# Antibody Fv variants against the Enterobacterales CdiI immunity protein domain-containing protein

Target, CdiI immunity protein domain-containing protein: MDKNIEKPCELDNLVIIYFGQDCDIFDENCDFDNLLNEYLNTSSAFSLRMLLANLSELNGQSDRYEVLLGRYNGEFAPERWGLTAQEWLDIVNQRLIDYMHEKGYSTELSHF

Starting Fv, numbered sequentially along each chain: VH: QVQLQQSGPRLVRPSQTLSLTCAISGDSVSNRKASWSWIRQSPSRGLEWLGRTYLGKKRRDDYAVSVKSRITVNPDTSRNQFTLQLNSVTPEDTALYYCARILYTPARGIGPFDYWGQGTLVTVSS VL: QSALTQPASVSGSPGQSITISCTGTSSDIGYFDYISWYQQHPDKAPKVLLYEVSKRPSGVSSRFSGSKSGNTASLTISGLQAEDQADYHCSSYAGGYTWVFGGGTKLTVL

The two are predicted to dock like this:
Amino acid sequence: MDKNIEKPCELDNLVIIYFGQDCDIFDENCDFDNLLNEYLNTSSAFSLRMLLANLSELNGQSDRYEVLLGRYNGEFAPERWGLTAQEWLDIVNQRLIDYMHEKGYSTELSHF
Amino acid sequence: QVQLQQSGPRLVRPSQTLSLTCAISGDSVSNRKASWSWIRQSPSRGLEWLGRTYLGKKRRDDYAVSVKSRITVNPDTSRNQFTLQLNSVTPEDTALYYCARILYTPARGIGPFDYWGQGTLVTVSS
Amino acid sequence: QSALTQPASVSGSPGQSITISCTGTSSDIGYFDYISWYQQHPDKAPKVLLYEVSKRPSGVSSRFSGSKSGNTASLTISGLQAEDQADYHCSSYAGGYTWVFGGGTKLTVL
Repeated sequence: MDKNIEKPCELDNLVIIYFGQDCDIFDENCDFDNLLNEYLNTSSAFSLRMLLANLSELNGQSDRYEVLLGRYNGEFAPERWGLTAQEWLDIVNQRLIDYMHEKGYSTELSHF
Repeated sequence: QVQLQQSGPRLVRPSQTLSLTCAISGDSVSNRKASWSWIRQSPSRGLEWLGRTYLGKKRRDDYAVSVKSRITVNPDTSRNQFTLQLNSVTPEDTALYYCARILYTPARGIGPFDYWGQGTLVTVSS
Repeated sequence: QSALTQPASVSGSPGQSITISCTGTSSDIGYFDYISWYQQHPDKAPKVLLYEVSKRPSGVSSRFSGSKSGNTASLTISGLQAEDQADYHCSSYAGGYTWVFGGGTKLTVL
């Protein structure tokens, strides 16, 4: 499926920086939609394709929620937005795909 | 141009409180895109991050486990500075102390420490 | 007893390339790529050379490059010059808004 990513994992940037403890860096009220829009609107097509690849790799794992929670521990806290980890991932994945289609960015990954 | 200017005593007795000040020019301690840290350096242990303060909508502080019970980092918006308070010092707290900034942007991730103060050598005499 | 292990010293001649390693546990350096390198001349504060493994701030020479493999990050300095003689420190985000540093490496040029 996917290979080692030598750059910072793009999901790390989304989770730790935008949806992290200090999310008010990007939106004063840490509103879910505003945070995600800020990320999408300031990220290159390449970064967004990397995020799509990260989410696809995660979705291919049988225990993806434990992988996500283990990697981010307390830094991933979707309950702050009234969401489960599943709901957070599903919303982000769908918004990413919709945004990329809207911008005319390719959603095709190098490996299927 | 961001500059961090440190001040404070250079000699502290064991069991007392070490207090240092870092004055900021060219930025604000309440800059929502930055947080403010204290880091120390000793010949035997190298650089050691101690803690940070962040003035977002709510203040958030994070401290290294090794000093968590003794440390406070306090921002002061009226003077545009932040302070280190380290209680109950011992000679092992003798070090060169730095204040430093992290600027948060997508291009920088979480780090680096991009501006540093000039350093303050603090001796804890035994 | 730094969280990250660096060689205590390295040396090289002008024009050569050298590499400084920085190794730690998965939780200290392996999970994330928020890794920085700092140059420190005598009696001066550290100055950032690299961040996010391999990115250079404006004004830093392209002679400085970085990489990471597993739990080891590397700083490479090519075309060594006399002014490169300094201490070099690695740093990593260790999660939970905490940072760890290496013990430092003294680079001697010639």

All structures and binding effects were predicted by computation, and none was measured experimentally.

## Heavy-chain loops and light-chain CDR-L1

The first mutant combined heavy-chain R32Y, R52E and K57V, and its predicted affinity was far lower than that of the starting template. In the template, R32 hydrogen-bonded to the backbone of target D24, R52 formed a salt bridge with target D22, and K57 contacted target D24, E28 and N29. The mutant could not be placed reliably, leaving its contacts unknown. Removing positive charges and adding a negative one probably suited this acidic patch poorly, although no edit was isolated.

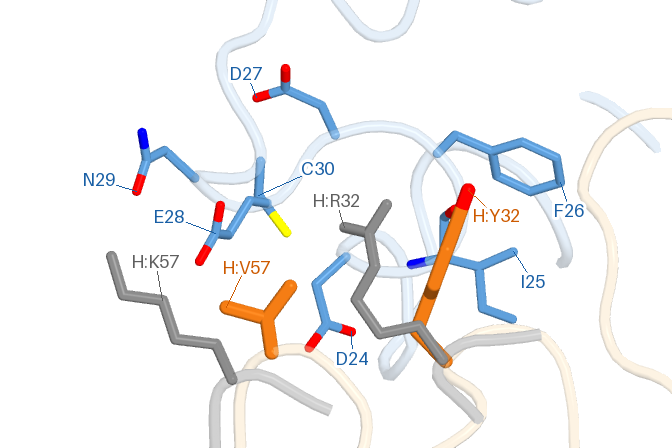
Heavy-chain K57V and R32Y overlaid on the template's pose near target D24, E28 and N29, with old side chains gray, new ones orange and target residues blue. The close-ups each come from a single predicted structure, whose polar contacts are dashed; some don't hold up in repeat predictions, and the text doesn't count them.

Heavy-chain A107G improved predicted binding and was carried forward in the template. Neither alanine nor glycine at this CDR-H3 position made a stable target contact, although heavy-chain R32 gained packing against target E28. Glycine may have let the loop settle more favorably, but the local contacts did not explain the gain.

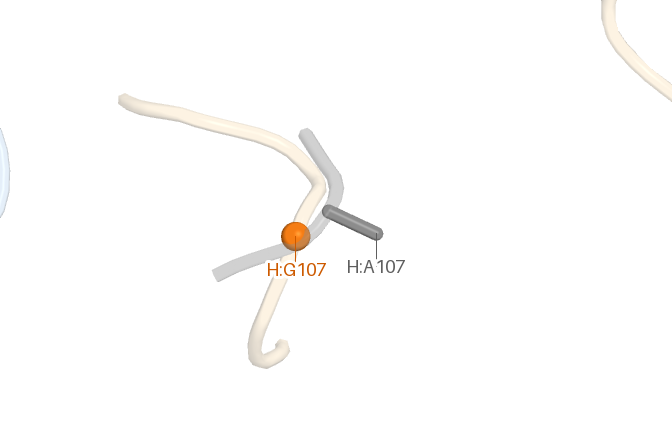
Heavy-chain A107G, with no target residue near enough to be drawn.

With heavy-chain R32K and light-chain F32Y, predicted affinity decreased. The lysine only grazed target I25, giving up the arginine's contacts with target D24 and E28. The tyrosine kept the phenylalanine's packing against target D12, I16 and Y72, but not R71. Either loss could have contributed.

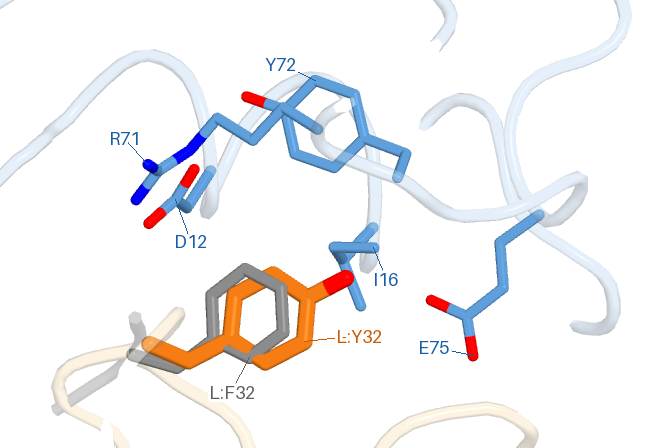
Light-chain F32Y among target D12, I16, R71 and Y72.

Light-chain Y31W left predicted binding essentially unchanged and was not kept. Tryptophan lost the tyrosine's packing against target K3 but preserved the hydrogen bond to target R71. That bond came from the antibody backbone, which may explain why the rings were interchangeable.

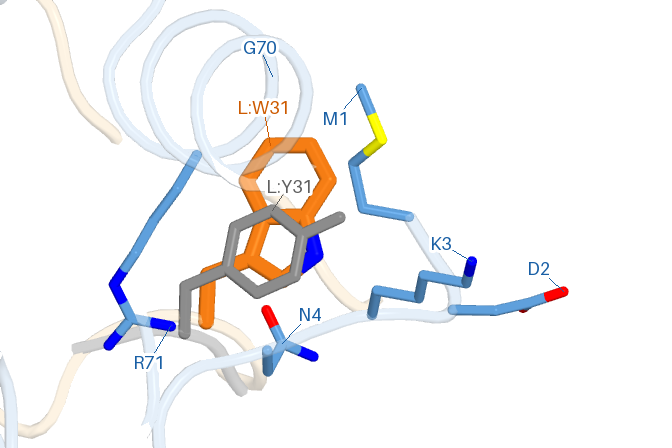
Light-chain Y31W near target K3, G70 and R71.

The heavy-chain R60M mutant came out behind the template in the prediction. Arginine had formed salt bridges with target D22 and D24 and a hydrogen bond to the backbone of target Q21, whereas methionine retained only the packing against Q21. Heavy-chain Y104 gained a hydrogen bond to target D22, but this apparently could not offset the removal of a positive charge with no replacement nearby.

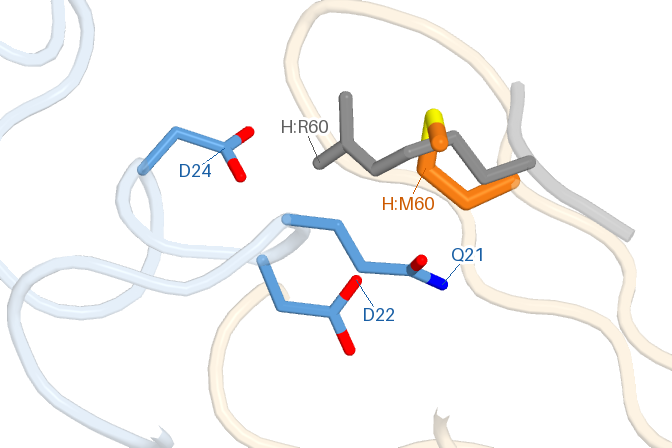
Heavy-chain R60M beside target Q21, D22 and D24.

Light-chain Y31K produced a large increase in predicted affinity, and this mutant became the template. Lysine lost the contact with target K3 but kept the backbone-mediated bond to target R71, added a hydrogen bond to that residue's backbone and packed against it. A flexible side chain ending in an amine can reach exposed carbonyls near a helix end, which may be why it suited this site better than either aromatic ring.

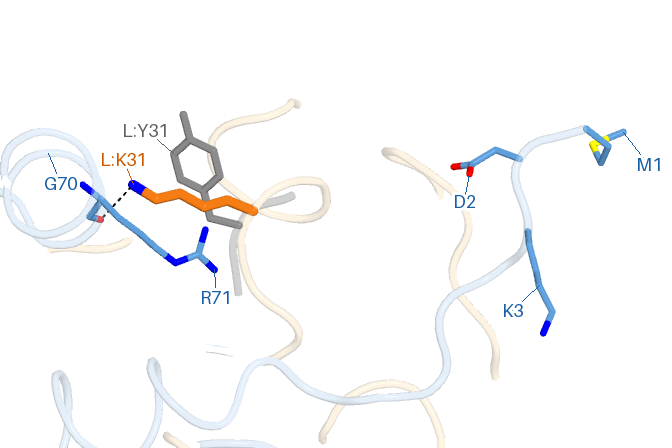
Light-chain Y31K near target K3, G70 and R71.

Pairing heavy-chain R60K with light-chain D33I reduced predicted binding. In the model of this template, R60 only packed against target Q21, and lysine added a hydrogen bond to that residue's backbone and a salt bridge with target D24. Isoleucine rested against target P8, which the aspartate had merely brushed. Heavy-chain P106 lost its packing against target F26, but the contacts at the edited positions did not account for the decline.

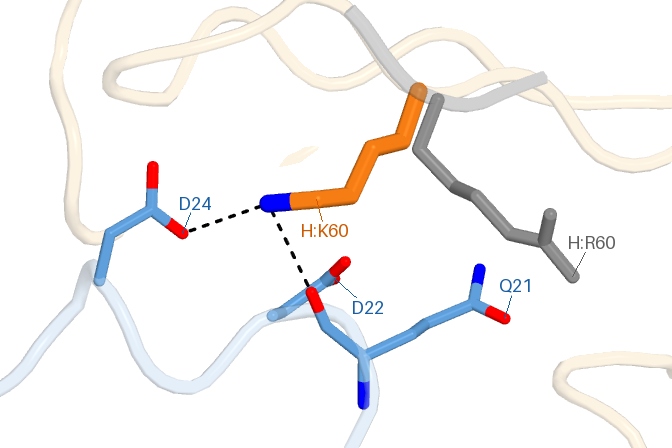
Heavy-chain R60K beside target Q21, D22 and D24.

## The surface around target I25 and F26

Heavy-chain Y104L scored below the template in predicted binding. Both side chains packed against target I25, so the contacts offered no clear explanation. The broad aromatic ring may have filled this space better than the smaller, branched leucine.

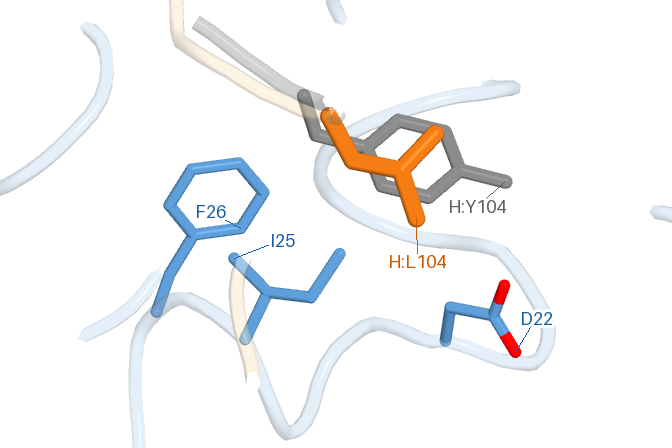
Heavy-chain Y104L next to target D22, I25 and F26.

For heavy-chain K33R with heavy-chain R108E, predicted affinity was higher, and both edits entered the template. K33 had made only marginal contact with target I25, whereas R33 hydrogen-bonded to its backbone and packed against target F26. Position 108 stayed at the fringe of target I17 despite the charge reversal, and heavy-chain P106 gained packing against target T42. Arginine's longer reach and flat guanidinium group offered a plausible explanation, but the edits were not tested separately.

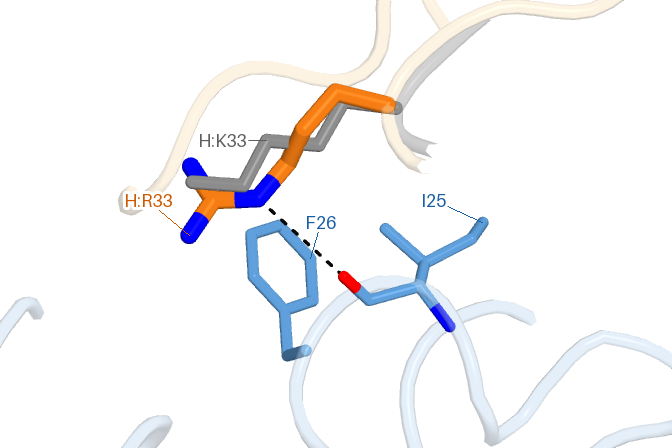
Heavy-chain K33R next to target I25 and F26.

## Light-chain loops and heavy-chain CDR-H3

Light-chain D33N scored level with the template and was not adopted. Aspartate had packed against target I5, while asparagine lay loosely along target E6 to C9. The negative charge appeared dispensable beside this target loop.

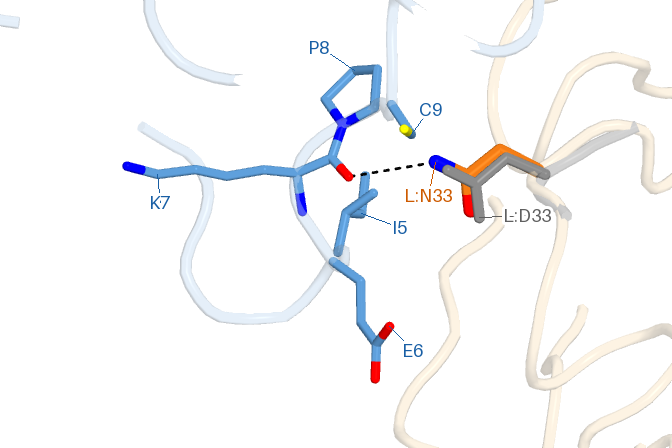
Light-chain D33N along target I5, E6, K7, P8 and C9.

After light-chain Y97R, predicted affinity was about the same, and the template kept its tyrosine. That residue hydrogen-bonded to the backbones of target I16 and Q21 and packed against target Q21 and E75. Arginine retained the I16 bond and formed salt bridges with target D22 and E75, but the Q21 contacts disappeared, as did one from heavy-chain D62. The gains and losses may have cancelled.

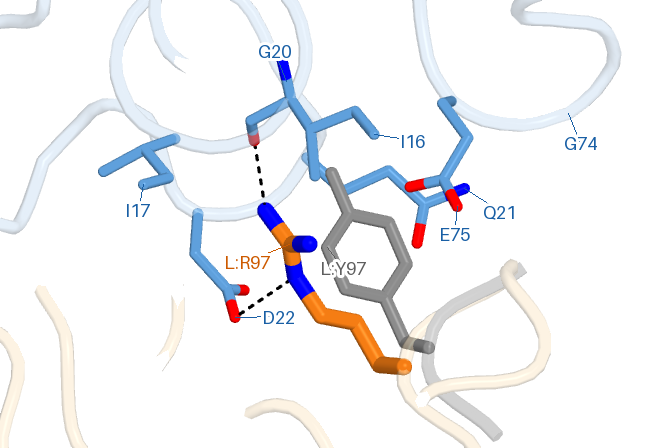
Light-chain Y97R among target I16, Q21, D22 and E75.

A mutant carrying heavy-chain P106M and G107L with light-chain E52Y came out far behind in the prediction. Methionine kept the proline's packing against target F26 and T42, and its backbone bonded to target Y18. The other edited positions remained peripheral, while heavy-chain R33 lost its bond to the backbone of target I25. These modest changes did not explain so large a drop. Replacing both proline and glycine may have disturbed the preferred shape of CDR-H3, although the light-chain edit could also have contributed.

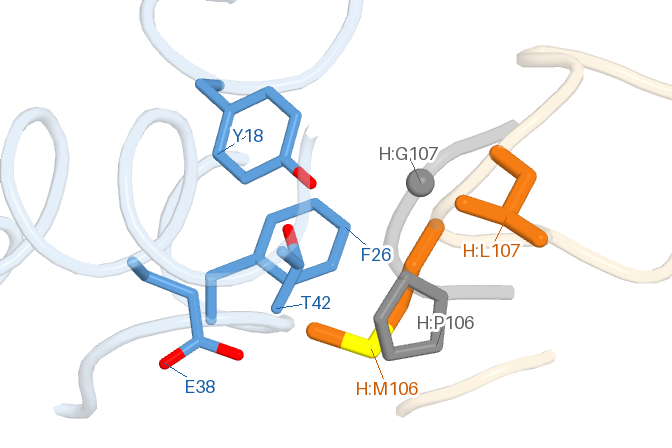
Heavy-chain P106M and G107L near target Y18, F26, E38 and T42.

## The acidic sites at target D22, D24 and E75

Heavy-chain Y54R and R60T, together with light-chain Y97R, increased predicted affinity, and all three passed into the template. Y54 had packed against target D22, D24 and I25 and hydrogen-bonded to the latter two. R54 formed salt bridges with D22 and D24 while still lying against I25. T60 gave up the old arginine's bridges to those aspartates, but also ended its close approach to the like-charged target R80. Light-chain R97 paired with target E75 and bonded to the backbone of target G74.

In effect, the positive charge moved from heavy-chain position 60 to 54, possibly satisfying the aspartates with less repulsion. This would fit the decline seen with R60M, which supplied no replacement charge. Y97R alone had been neutral, suggesting that the heavy-chain edits mattered, although their separate shares remained unknown.

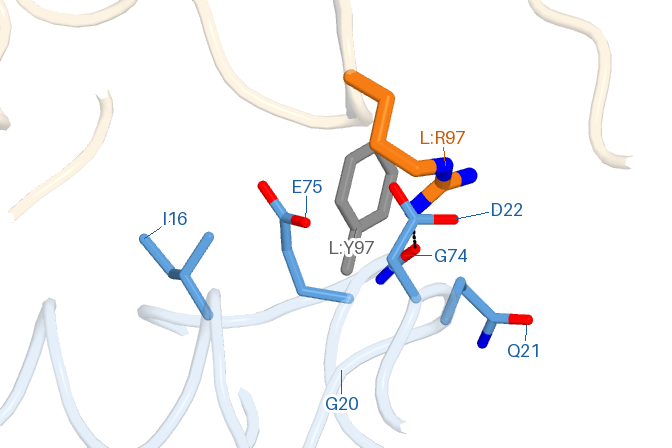
Light-chain Y97R near target Q21, G74 and E75.

Combining heavy-chain R54K and G56L with light-chain G95R sharply reduced predicted binding. Lysine preserved the salt bridges with target D22 and D24, and leucine packed against target D24 and I25, where glycine had made little contact. R95 found no stable partner, whereas G95 had skimmed target E75. Heavy-chain R33 traded its packing against target I25 and F26 for a salt bridge with target E38, and the heavy-chain K57 backbone lost its bond to target D24. Bulky replacements for the glycines may have distorted the loops, but the effect could not be assigned to one edit.

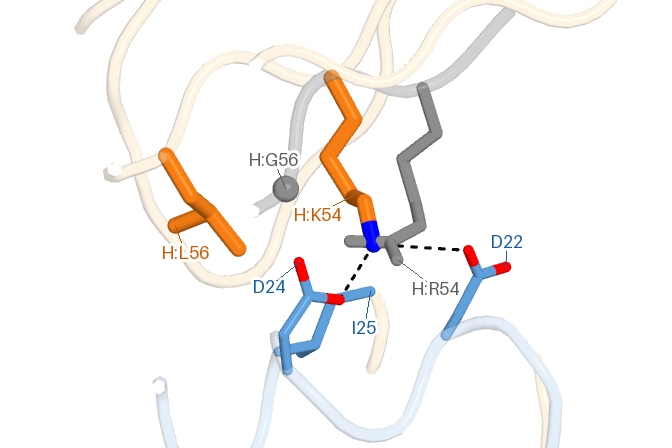
Heavy-chain R54K and G56L beside target D22, D24 and I25.

## The light-chain face around target I16

Light-chain F32Y with light-chain R97G made no appreciable difference to predicted affinity, and the template was retained. Tyrosine packed only against target I16, whereas phenylalanine had also reached target D12, R71 and Y72. Glycine lost the arginine's bonds to target G74 and E75. Heavy-chain T60 and D62 gained contacts with target Q21, which may have compensated.

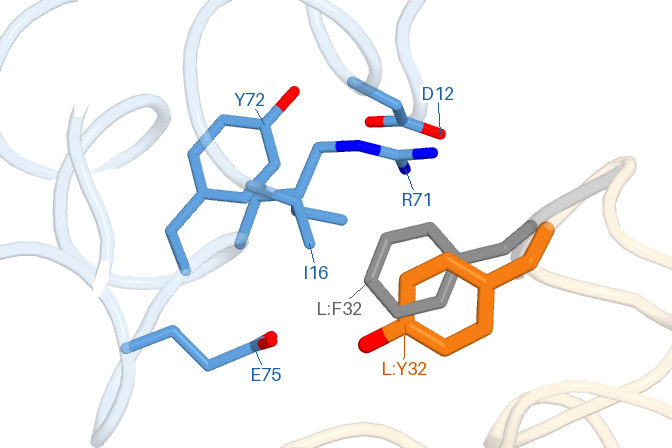
Light-chain F32Y near target D12, I16, R71 and Y72.

With light-chain F32H and G96L, predicted binding was essentially unchanged, and neither edit was kept. Histidine exchanged the phenylalanine's packing for a hydrogen bond to target D12. Leucine preserved the backbone-mediated bond to target E75 and added packing against target G74. Elsewhere, light-chain R97 lost its salt bridge with target E75 and heavy-chain T60 gained a bond to target D22, so opposing effects may have balanced.

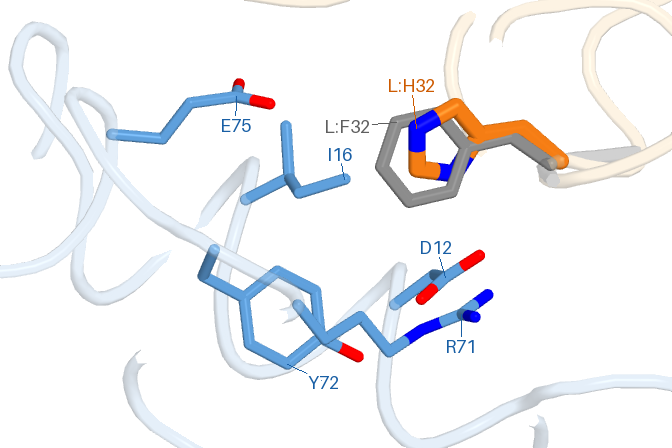
Light-chain F32H among target D12, I16, R71 and Y72.

## The whole interface

The best design carried heavy-chain K33R, Y54R, R60T, A107G and R108E with light-chain Y31K and Y97R. Its predicted affinity was far higher than that of the starting Fv, and its interface was modelled with confidence.

Final sequence: VH: QVQLQQSGPRLVRPSQTLSLTCAISGDSVSNRRASWSWIRQSPSRGLEWLGRTRLGKKRTDDYAVSVKSRITVNPDTSRNQFTLQLNSVTPEDTALYYCARILYTPGEGIGPFDYWGQGTLVTVSS VL: QSALTQPASVSGSPGQSITISCTGTSSDIGKFDYISWYQQHPDKAPKVLLYEVSKRPSGVSSRFSGSKSGNTASLTISGLQAEDQADYHCSSYAGGRTWVFGGGTKLTVL

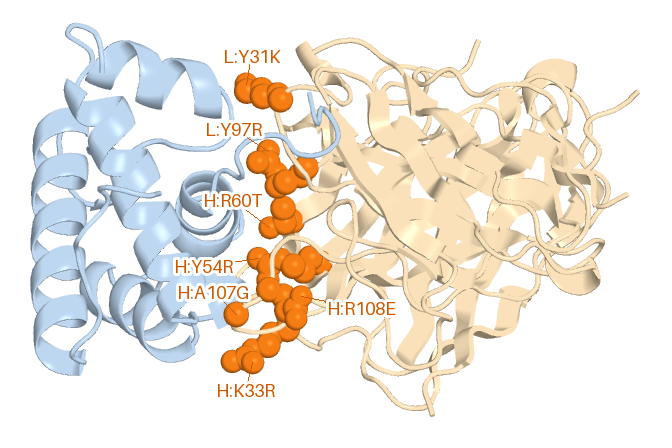
The final complex, with the target pale blue, the binder pale orange and side chains that differ from the start shown as orange spheres.

The predictions favored a positively charged heavy-chain surface over target D22 to N29. Heavy-chain R52 and R54 supplied salt bridges to the aspartates, R32 and K57 added hydrogen bonds, and neutral threonine suited position 60 once position 54 carried the charge. The adjoining hydrophobic patch at target I25 and F26 was covered by heavy-chain R33, Y104 and P106, with tyrosine preferred to leucine at 104 and glycine to alanine at 107.

On the light-chain side, the clearest preference was for lysine over an aromatic residue at position 31, facing target R71. Light-chain F32, Y34 and Y93 provided aromatic packing along target D12 to I16, while light-chain Y93, the G96 backbone and R97 engaged target E75. Light-chain positions 32, 33, 96 and 97 tolerated some substitutions, although those at 32 and 96 were tested only in combinations.

The predictions disfavored removing or reversing positive charge near target D22 and D24 without a nearby replacement. They also disfavored the combinations that put bulky residues in place of heavy-chain G56, P106 and G107 or light-chain G95, even when those mutants gained new contacts.